Scientist: What is the target?

Colleague: An Actinomycetes protein containing a pyridoxamine 5'-phosphate oxidase N-terminal domain. The site spans helices, strands and loops, mixing hydrophobic and basic side chains. All structures and binding outcomes here are computer predictions, with designs compared by a model's interface score rather than by measurement.

Scientist: The target sequence is: MAGLEQLGSEKYALLTTFRRDGRAVATPLWVVPDGSGLGFWTVADSGKVKRIRNSGRVTVAPCDMRGKPTGEPVEATARIGDQADFQRVAGTLKKKYGLMGRLTVLGSRLRRGADGTVVVLVS

The starting nanobody, numbered sequentially rather than by an antibody scheme, is: AVQLQASGGGFVQPGGSLRLSCAASGFTPSIDAVGWFRQAPGKEREFVSAILLLGGTTYYADSVKGRFTISRDNSKNTVYLQMNSLRAEDTATYYCAAMDFLSGEQSFPYYYWGQGTQVTVSS

Folding the sequences together gives this model.
């Protein structure tokens, strides 16, 4: 758990989700702390969200912006957050990434609508 | 192909003004914003200002707020940066960029960069 919590201070984290056949799919994402776990923000209609709804098993590793791991993966469990989780995690993300975080979240919500993005909680 | 050309740089005394232009073409529907970044020698490129293409909301770094104004000409594919009350610390190469916030599975922007224009503020 100490390894998972520390990932919240990284600029990027590689979130790996798994297809039903077990194949890993890794995505570099902005990451924020959320309690002792992590929060992520992503497109609601995406493969990673579909995979998490099927299975909460994930790994998280620090990475560069291209997704190259810079440390060891940590095993964890993911779930899709609700409205309260969204407000909390999106708020933390805007604080962590400053004006670019605010710009990206607002711009995406304007283009995709209020339901077009979700948060993922990892613990 | 997304293409951006920044212009309008030059030499100016402290307290002076310049207006930068960013002529844009080839935008795909995925482009969410246009912004200005700057880079002084030996420093990292930093955010200056951005405007969302949908809705026209504007953003400014704290260091330029109140002095710089970003705007967009609706009849042209051009974004402007009006720079007033210029200071020596504003000396940098200024770049405009188009930003795509969530075109892939990643949660952070993809940038398309234009060529830079030099701004030098010196007495």
């Amino acid at each position: 758990m100490a390894g998972l919590e520390q990932l919240g201070s990284e600029k990027y984290a590689l979130l790996t989700t798994f297809r039903r056949d077990g194949r890993a799919v890794a995505t570099p994402l902005w990451v924020v702390p959320d309690g002792s776990g992590l929060g992520f923000w992503t497109v609601a209609d995406s493969g990673k969200v579909k995979r998490i709804r099927n299975s909460g098993r994930v790994t998280v590793a620090p990475c560069d912006m291209r997704g190259k791991p810079t440390g060891e993966p940590v095993e964890a469990t993911a779930r899709i957050g609700d409205q309260a989780d969204f407000q909390r995690v999106a708020g933390t993300l805007k604080k962590k990434y400053g004006l670019m975080g605010r710009l990206t979240v607002l711009g995406s919500r304007l283009r995709r609508g209020a339901d077009g993005t979700v948060v993922v909680l990892v613990s | 192909a997304v293409q951006l050309q920044a212009s309008g740089g030059g030499f100016v005394q402290p307290g002076g003004s310049l207006r930068l232009s960013c002529a844009a073409s080839g935008f795909t529907p995925s482009i969410d914003a246009v912004g200005w970044f700057r880079q002084a020698p030996g420093k990292e490129r930093e955010f200056v200002s951005a405007i969302l293409l949908l809705g026209g909301t504007t953003y400014y770094a704290d260091s330029v707020k109140g002095r710089f104004t970003i705007s967009r000409d609706n009849s042209k594919n051009t974004v402007y940066l009006q720079m007033n009350s210029l200071r020596a610390e504003d000396t940098a190469t200024y770049y405009c960029a188009a930003m795509d916030f969530l075109s892939g599975e990643q949660s952070f922007p993809y940038y398309y960069w234009g060529q830079g224009t030099q701004v030098t503020v010196s007495s």

What does F108→S do in the binder's CDR3?

Colleague: It is predicted to weaken binding. The phenylalanine nestles against target Y12, P28, L29, W30 and M65, while the serine variant cannot be placed reliably. A small polar group probably cannot cover this hydrophobic patch. The starting design stays the baseline, our running best.

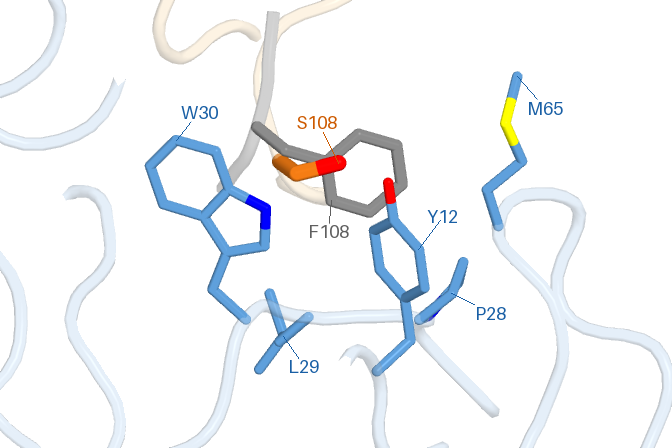
F108→S beside target Y12, P28, L29, W30 and M65, with the old side chain gray, the new one orange and target residues blue. Here and below, any dashes link polar atoms that lie close in one sampled model; the discussion ignores those that don't recur across predictions.

Scientist: What about L54→F in CDR2?

Colleague: Computed binding goes down. Leucine touches target L110, and phenylalanine reaches R111 too, but binder L52 loses target L106. The larger ring may disturb its neighbor's packing.

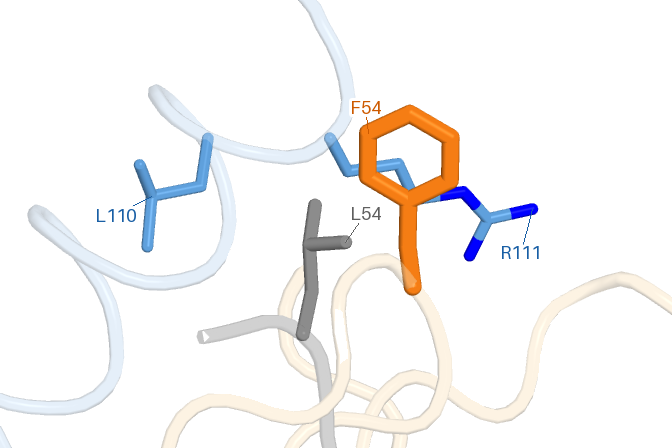
L54→F beside target L110 and R111.

Scientist: And E105→Q in CDR3?

Colleague: Predicted affinity hardly moves, so the baseline stands. Glutamine keeps the backbone hydrogen bond to target K48 but gives up packing there and the salt bridges to K48 and R51. Binder P109 picks up target M100. Those bridges may be worth little, or the new packing may compensate.

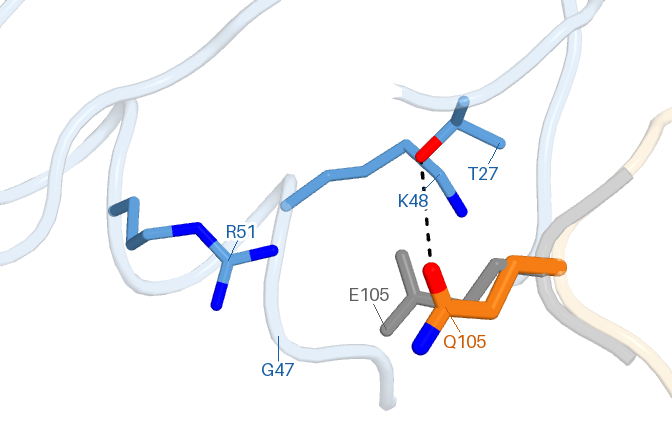
E105→Q near target T27, G47, K48 and R51.

Scientist: How does L52→W in CDR2 fare?

Colleague: It is inferior by the score. Leucine lies against target L103, L106 and G107, whereas tryptophan leaves the binding arrangement uncertain. Its double ring is probably too bulky so close to the helix.

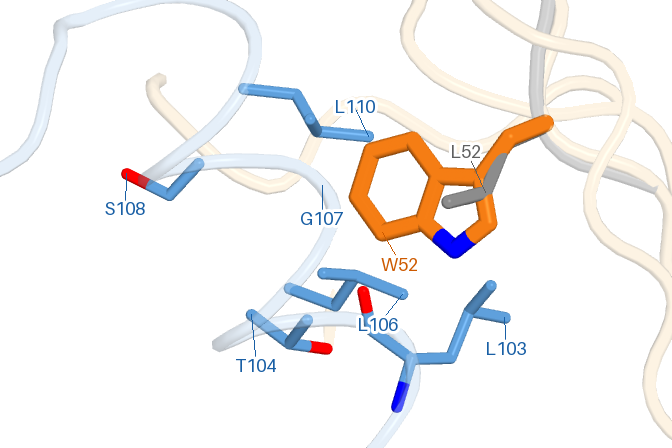
L52→W, laid onto the earlier design's pose, near target L103, L106 and G107.

Scientist: What happens with S107→M in CDR3?

Colleague: It is expected to hurt. Serine's hydrogen bond to the target W30 backbone gives way to broader packing against W41, T42, V43 and R112. Binder L102 shifts from target W41 and V43 to G107 and R111, and binder P109 gains target M100. Methionine seems to sacrifice a useful bond while taking its neighbor's place.

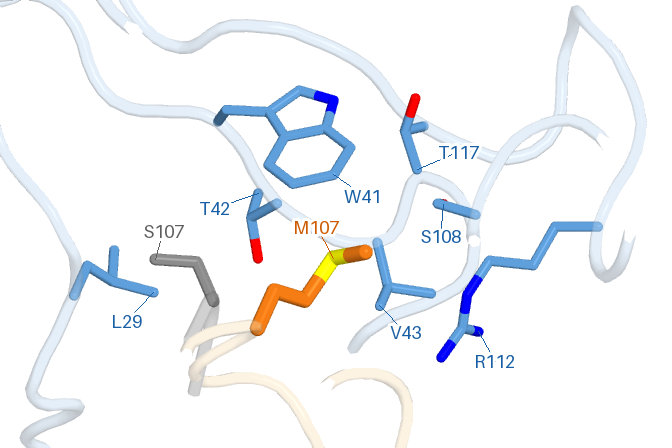
S107→M among target W41, T42, V43 and R112.

Scientist: And D32→Q in CDR1?

Colleague: Predicted affinity falls. Aspartate forms a salt bridge with target R111, and with neutral glutamine no dependable complex emerges. That suggests the charge pair helps anchor CDR1.

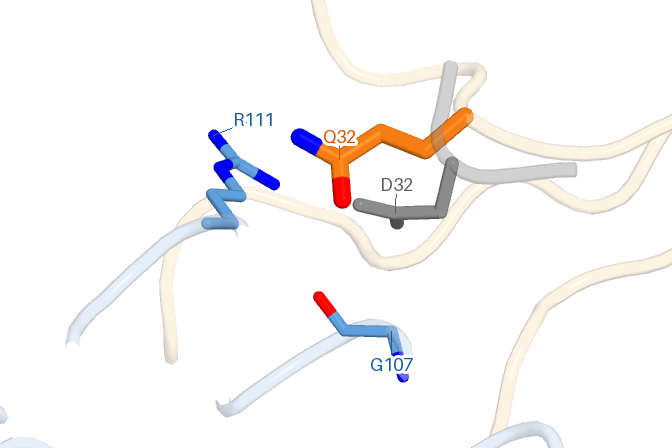
D32→Q near target G107 and R111.

Scientist: Back in CDR3, what does F108→M give?

Colleague: Computed binding drops. The variant has no trustworthy placement against the patch around target Y12 and W30. Methionine is hydrophobic but flexible, so taken with serine, it suggests that phenylalanine's broad, rigid ring matters.

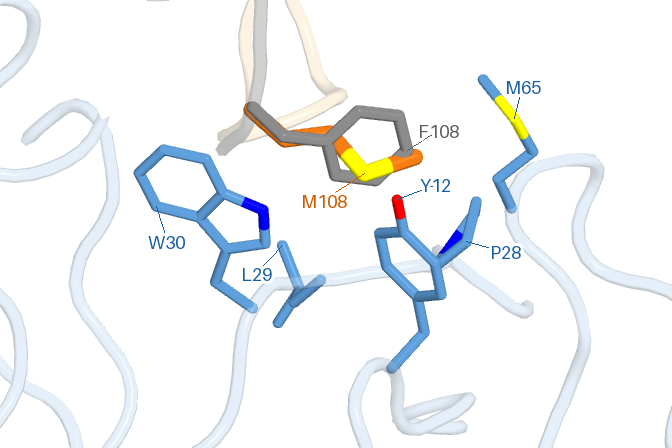
F108→M beside target Y12, P28, L29, W30 and M65.

Scientist: How about L102→Q in the same loop?

Colleague: It is about level by the score and is not kept. Both side chains rest against target W41 and V43. A backbone hydrogen bond to target R112 disappears and a hydrogen bond to target S108 appears, plausibly an even trade.

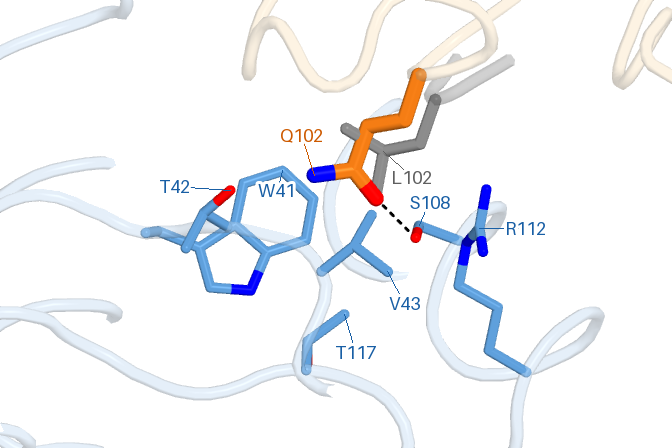
L102→Q among target W41, V43, S108 and R112.

Scientist: What comes of G104→E, also in CDR3?

Colleague: It is predicted to strengthen binding and becomes the baseline. Glycine has no lasting contact. Glutamate leans on target S46, hydrogen-bonds to the G47 backbone, and bonds to K48 through its own backbone, which may secure the loop.

Its neighbors adjust too. Binder L102 reaches target T42, binder S107 bonds to the target W41 backbone, and binder P109 meets target M100. Meanwhile, binder P29 loses its hydrogen bond to target R111, and binder E105 loses its hydrogen bond and salt bridge to target K48.

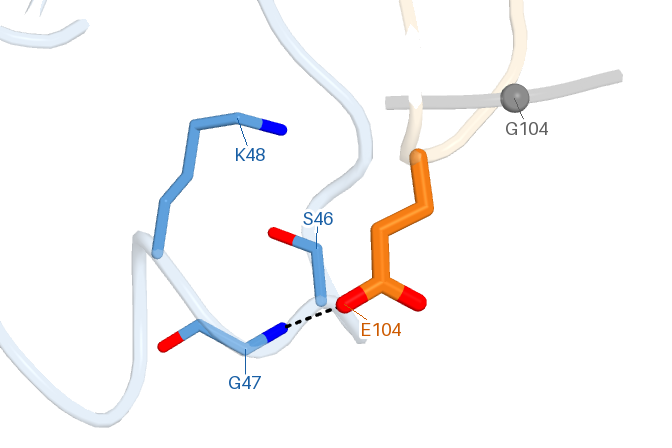
G104→E beside target S46, G47 and K48.

Scientist: On that baseline, what does the adjacent S103→A do?

Colleague: Computed binding goes down. Serine only grazes target V43 and R112, and alanine makes no consistent contact. Binder L102 trades packing against target T42 for R112. The hydroxyl might support the loop's shape, but the contacts do not settle the cause.

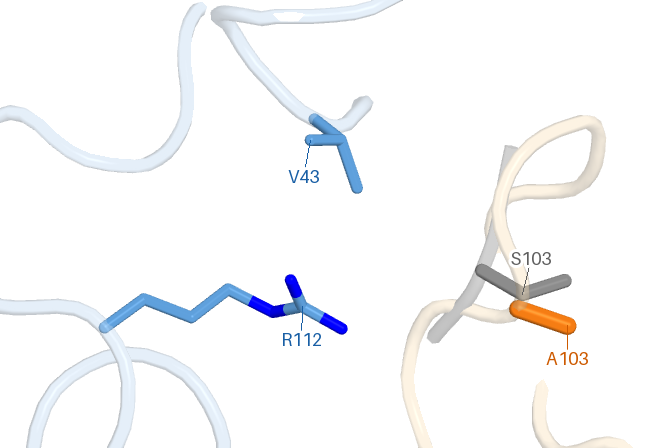
S103→A near target V43 and R112.

Scientist: And the round with E104→S?

Colleague: That edit is expected to hurt, so glutamate stays. Serine preserves the contact with target S46 and the backbone bond to K48, but misses the G47 backbone. Glutamate's reach or negative charge probably offers something that both serine and glycine lack.

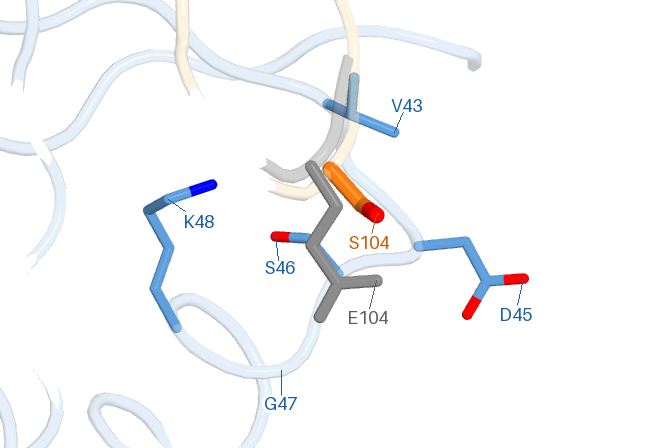
E104→S near target S46, G47 and K48.

Scientist: What about D100→E in CDR3?

Colleague: Predicted binding is essentially unchanged, and the baseline holds. Aspartate just brushes target R111, and the longer glutamate finds no stable partner, so little seems to be at stake.

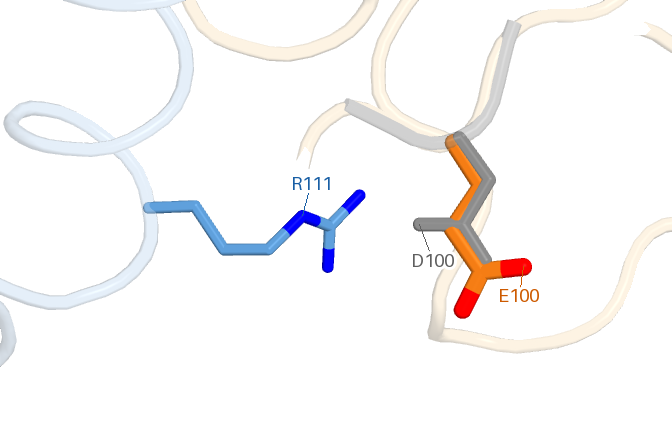
D100→E near target R111.

Scientist: How does D32→Q fare with binder E104 in place?

Colleague: Predicted affinity falls sharply. The edit again removes the charge that pairs with target R111, and the binder's position becomes uncertain. The added CDR3 contacts apparently cannot substitute for this CDR1 anchor.

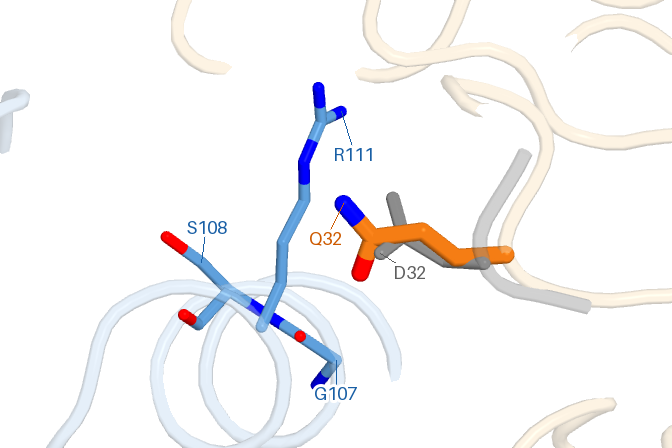
D32→Q near target G107, S108 and R111.

Scientist: And D100→S?

Colleague: Computed binding stays about the same, so aspartate is retained. Its faint contact with target R111 goes, while binder P29 regains a backbone bond to that arginine. Unlike the charge on binder D32, this one appears dispensable.

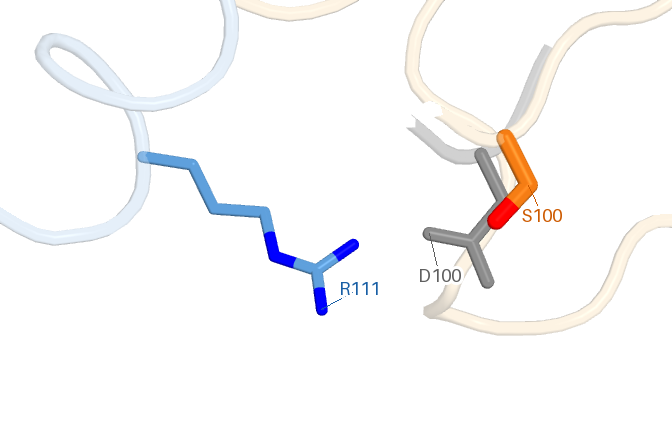
D100→S near target R111.

Scientist: What does Q106→R do in CDR3?

Colleague: It is far superior by the score and joins E104 in the baseline. Yet arginine, like glutamine, only skims target T27, P28 and L29. Binder P29 recovers its bond to target R111, and binder S107 gains packing against target W41. Binder L102 loses target T42, and binder E104 loses its bond to target G47. These contacts do not explain so large a gain, though a change in loop shape or electrostatics is possible.

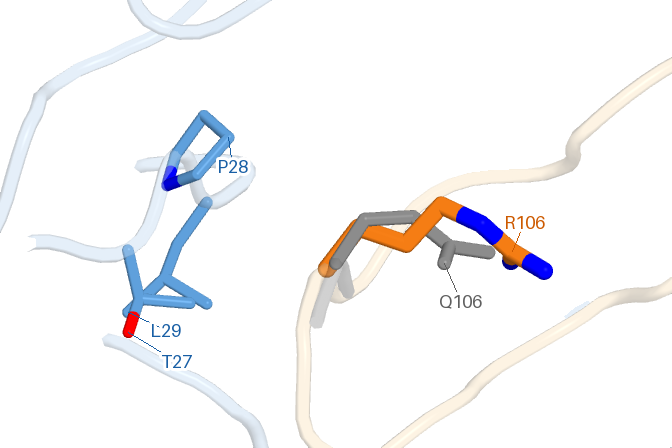
Q106→R beside target T27, P28 and L29.

Scientist: And F101→L in that loop?

Colleague: Predicted affinity rises, and the edit is carried forward. Leucine meets the same target residues as phenylalanine: L103, T104 and G107. Binder L52 gains target L106 and binder L102 gains target S108, although binder S107 loses its bond to the target W41 backbone. The smaller side chain may let its neighbors settle closer to the helix.

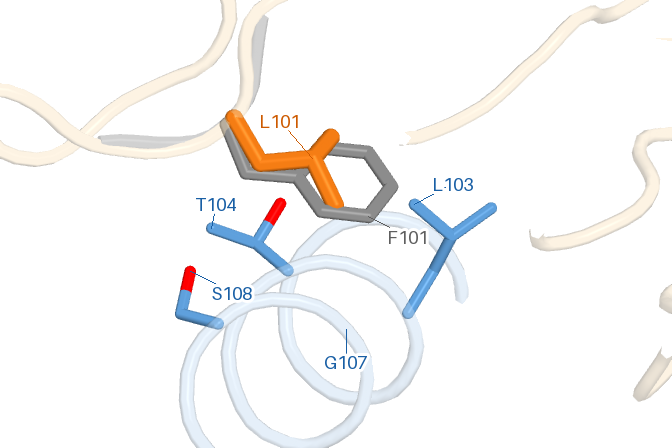
F101→L against target L103, T104, G107 and S108.

Scientist: Which design is best overall?

Colleague: The one carrying F101→L/G104→E/Q106→R. Its computed binding is far better than the starting design's, and its interface is predicted with confidence.

Its sequence is: AVQLQASGGGFVQPGGSLRLSCAASGFTPSIDAVGWFRQAPGKEREFVSAILLLGGTTYYADSVKGRFTISRDNSKNTVYLQMNSLRAEDTATYYCAAMDLLSEERSFPYYYWGQGTQVTVSS

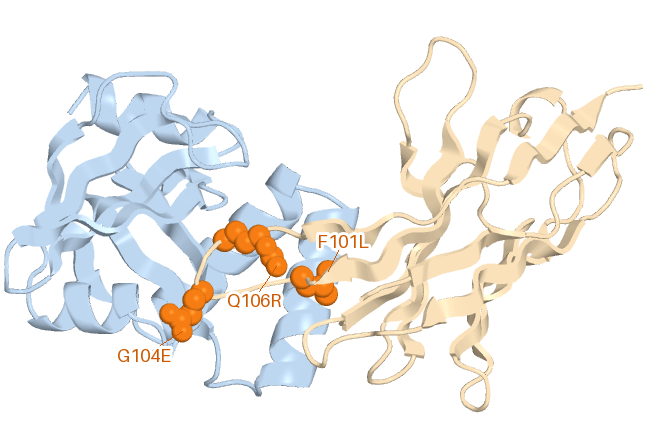
The whole final complex, with the target pale blue, the binder pale orange and the side chains of F101→L/G104→E/Q106→R as orange spheres.

Scientist: So what does this target want from a binder?

Colleague: The predictions favor well-fitted hydrophobic packing along the target's helical stretch from L99 to L110. Binder F47, T57, Y59, P109 and Y111 contribute, along with leucines at 52, 54 and 101, each of which scores above the aromatic alternative tried. Binder 108, by contrast, favors phenylalanine against the patch around target Y12 and W30.

Among polar residues, they favor aspartate at binder 32 to pair with target R111, glutamate at 104 beside target S46 and K48, and a small serine at 107 to bond with the target W30 backbone. Arginine at binder 106 and serine at 103 are also preferred, for unclear reasons. Binder 102 accepts leucine or glutamine against target W41 and V43, and the acids at binder 100 and 105 each appear optional.

The predictions argue against adding bulk at binder 52, 54 or 107, removing the ring at 108, or neutralizing the charge at 32.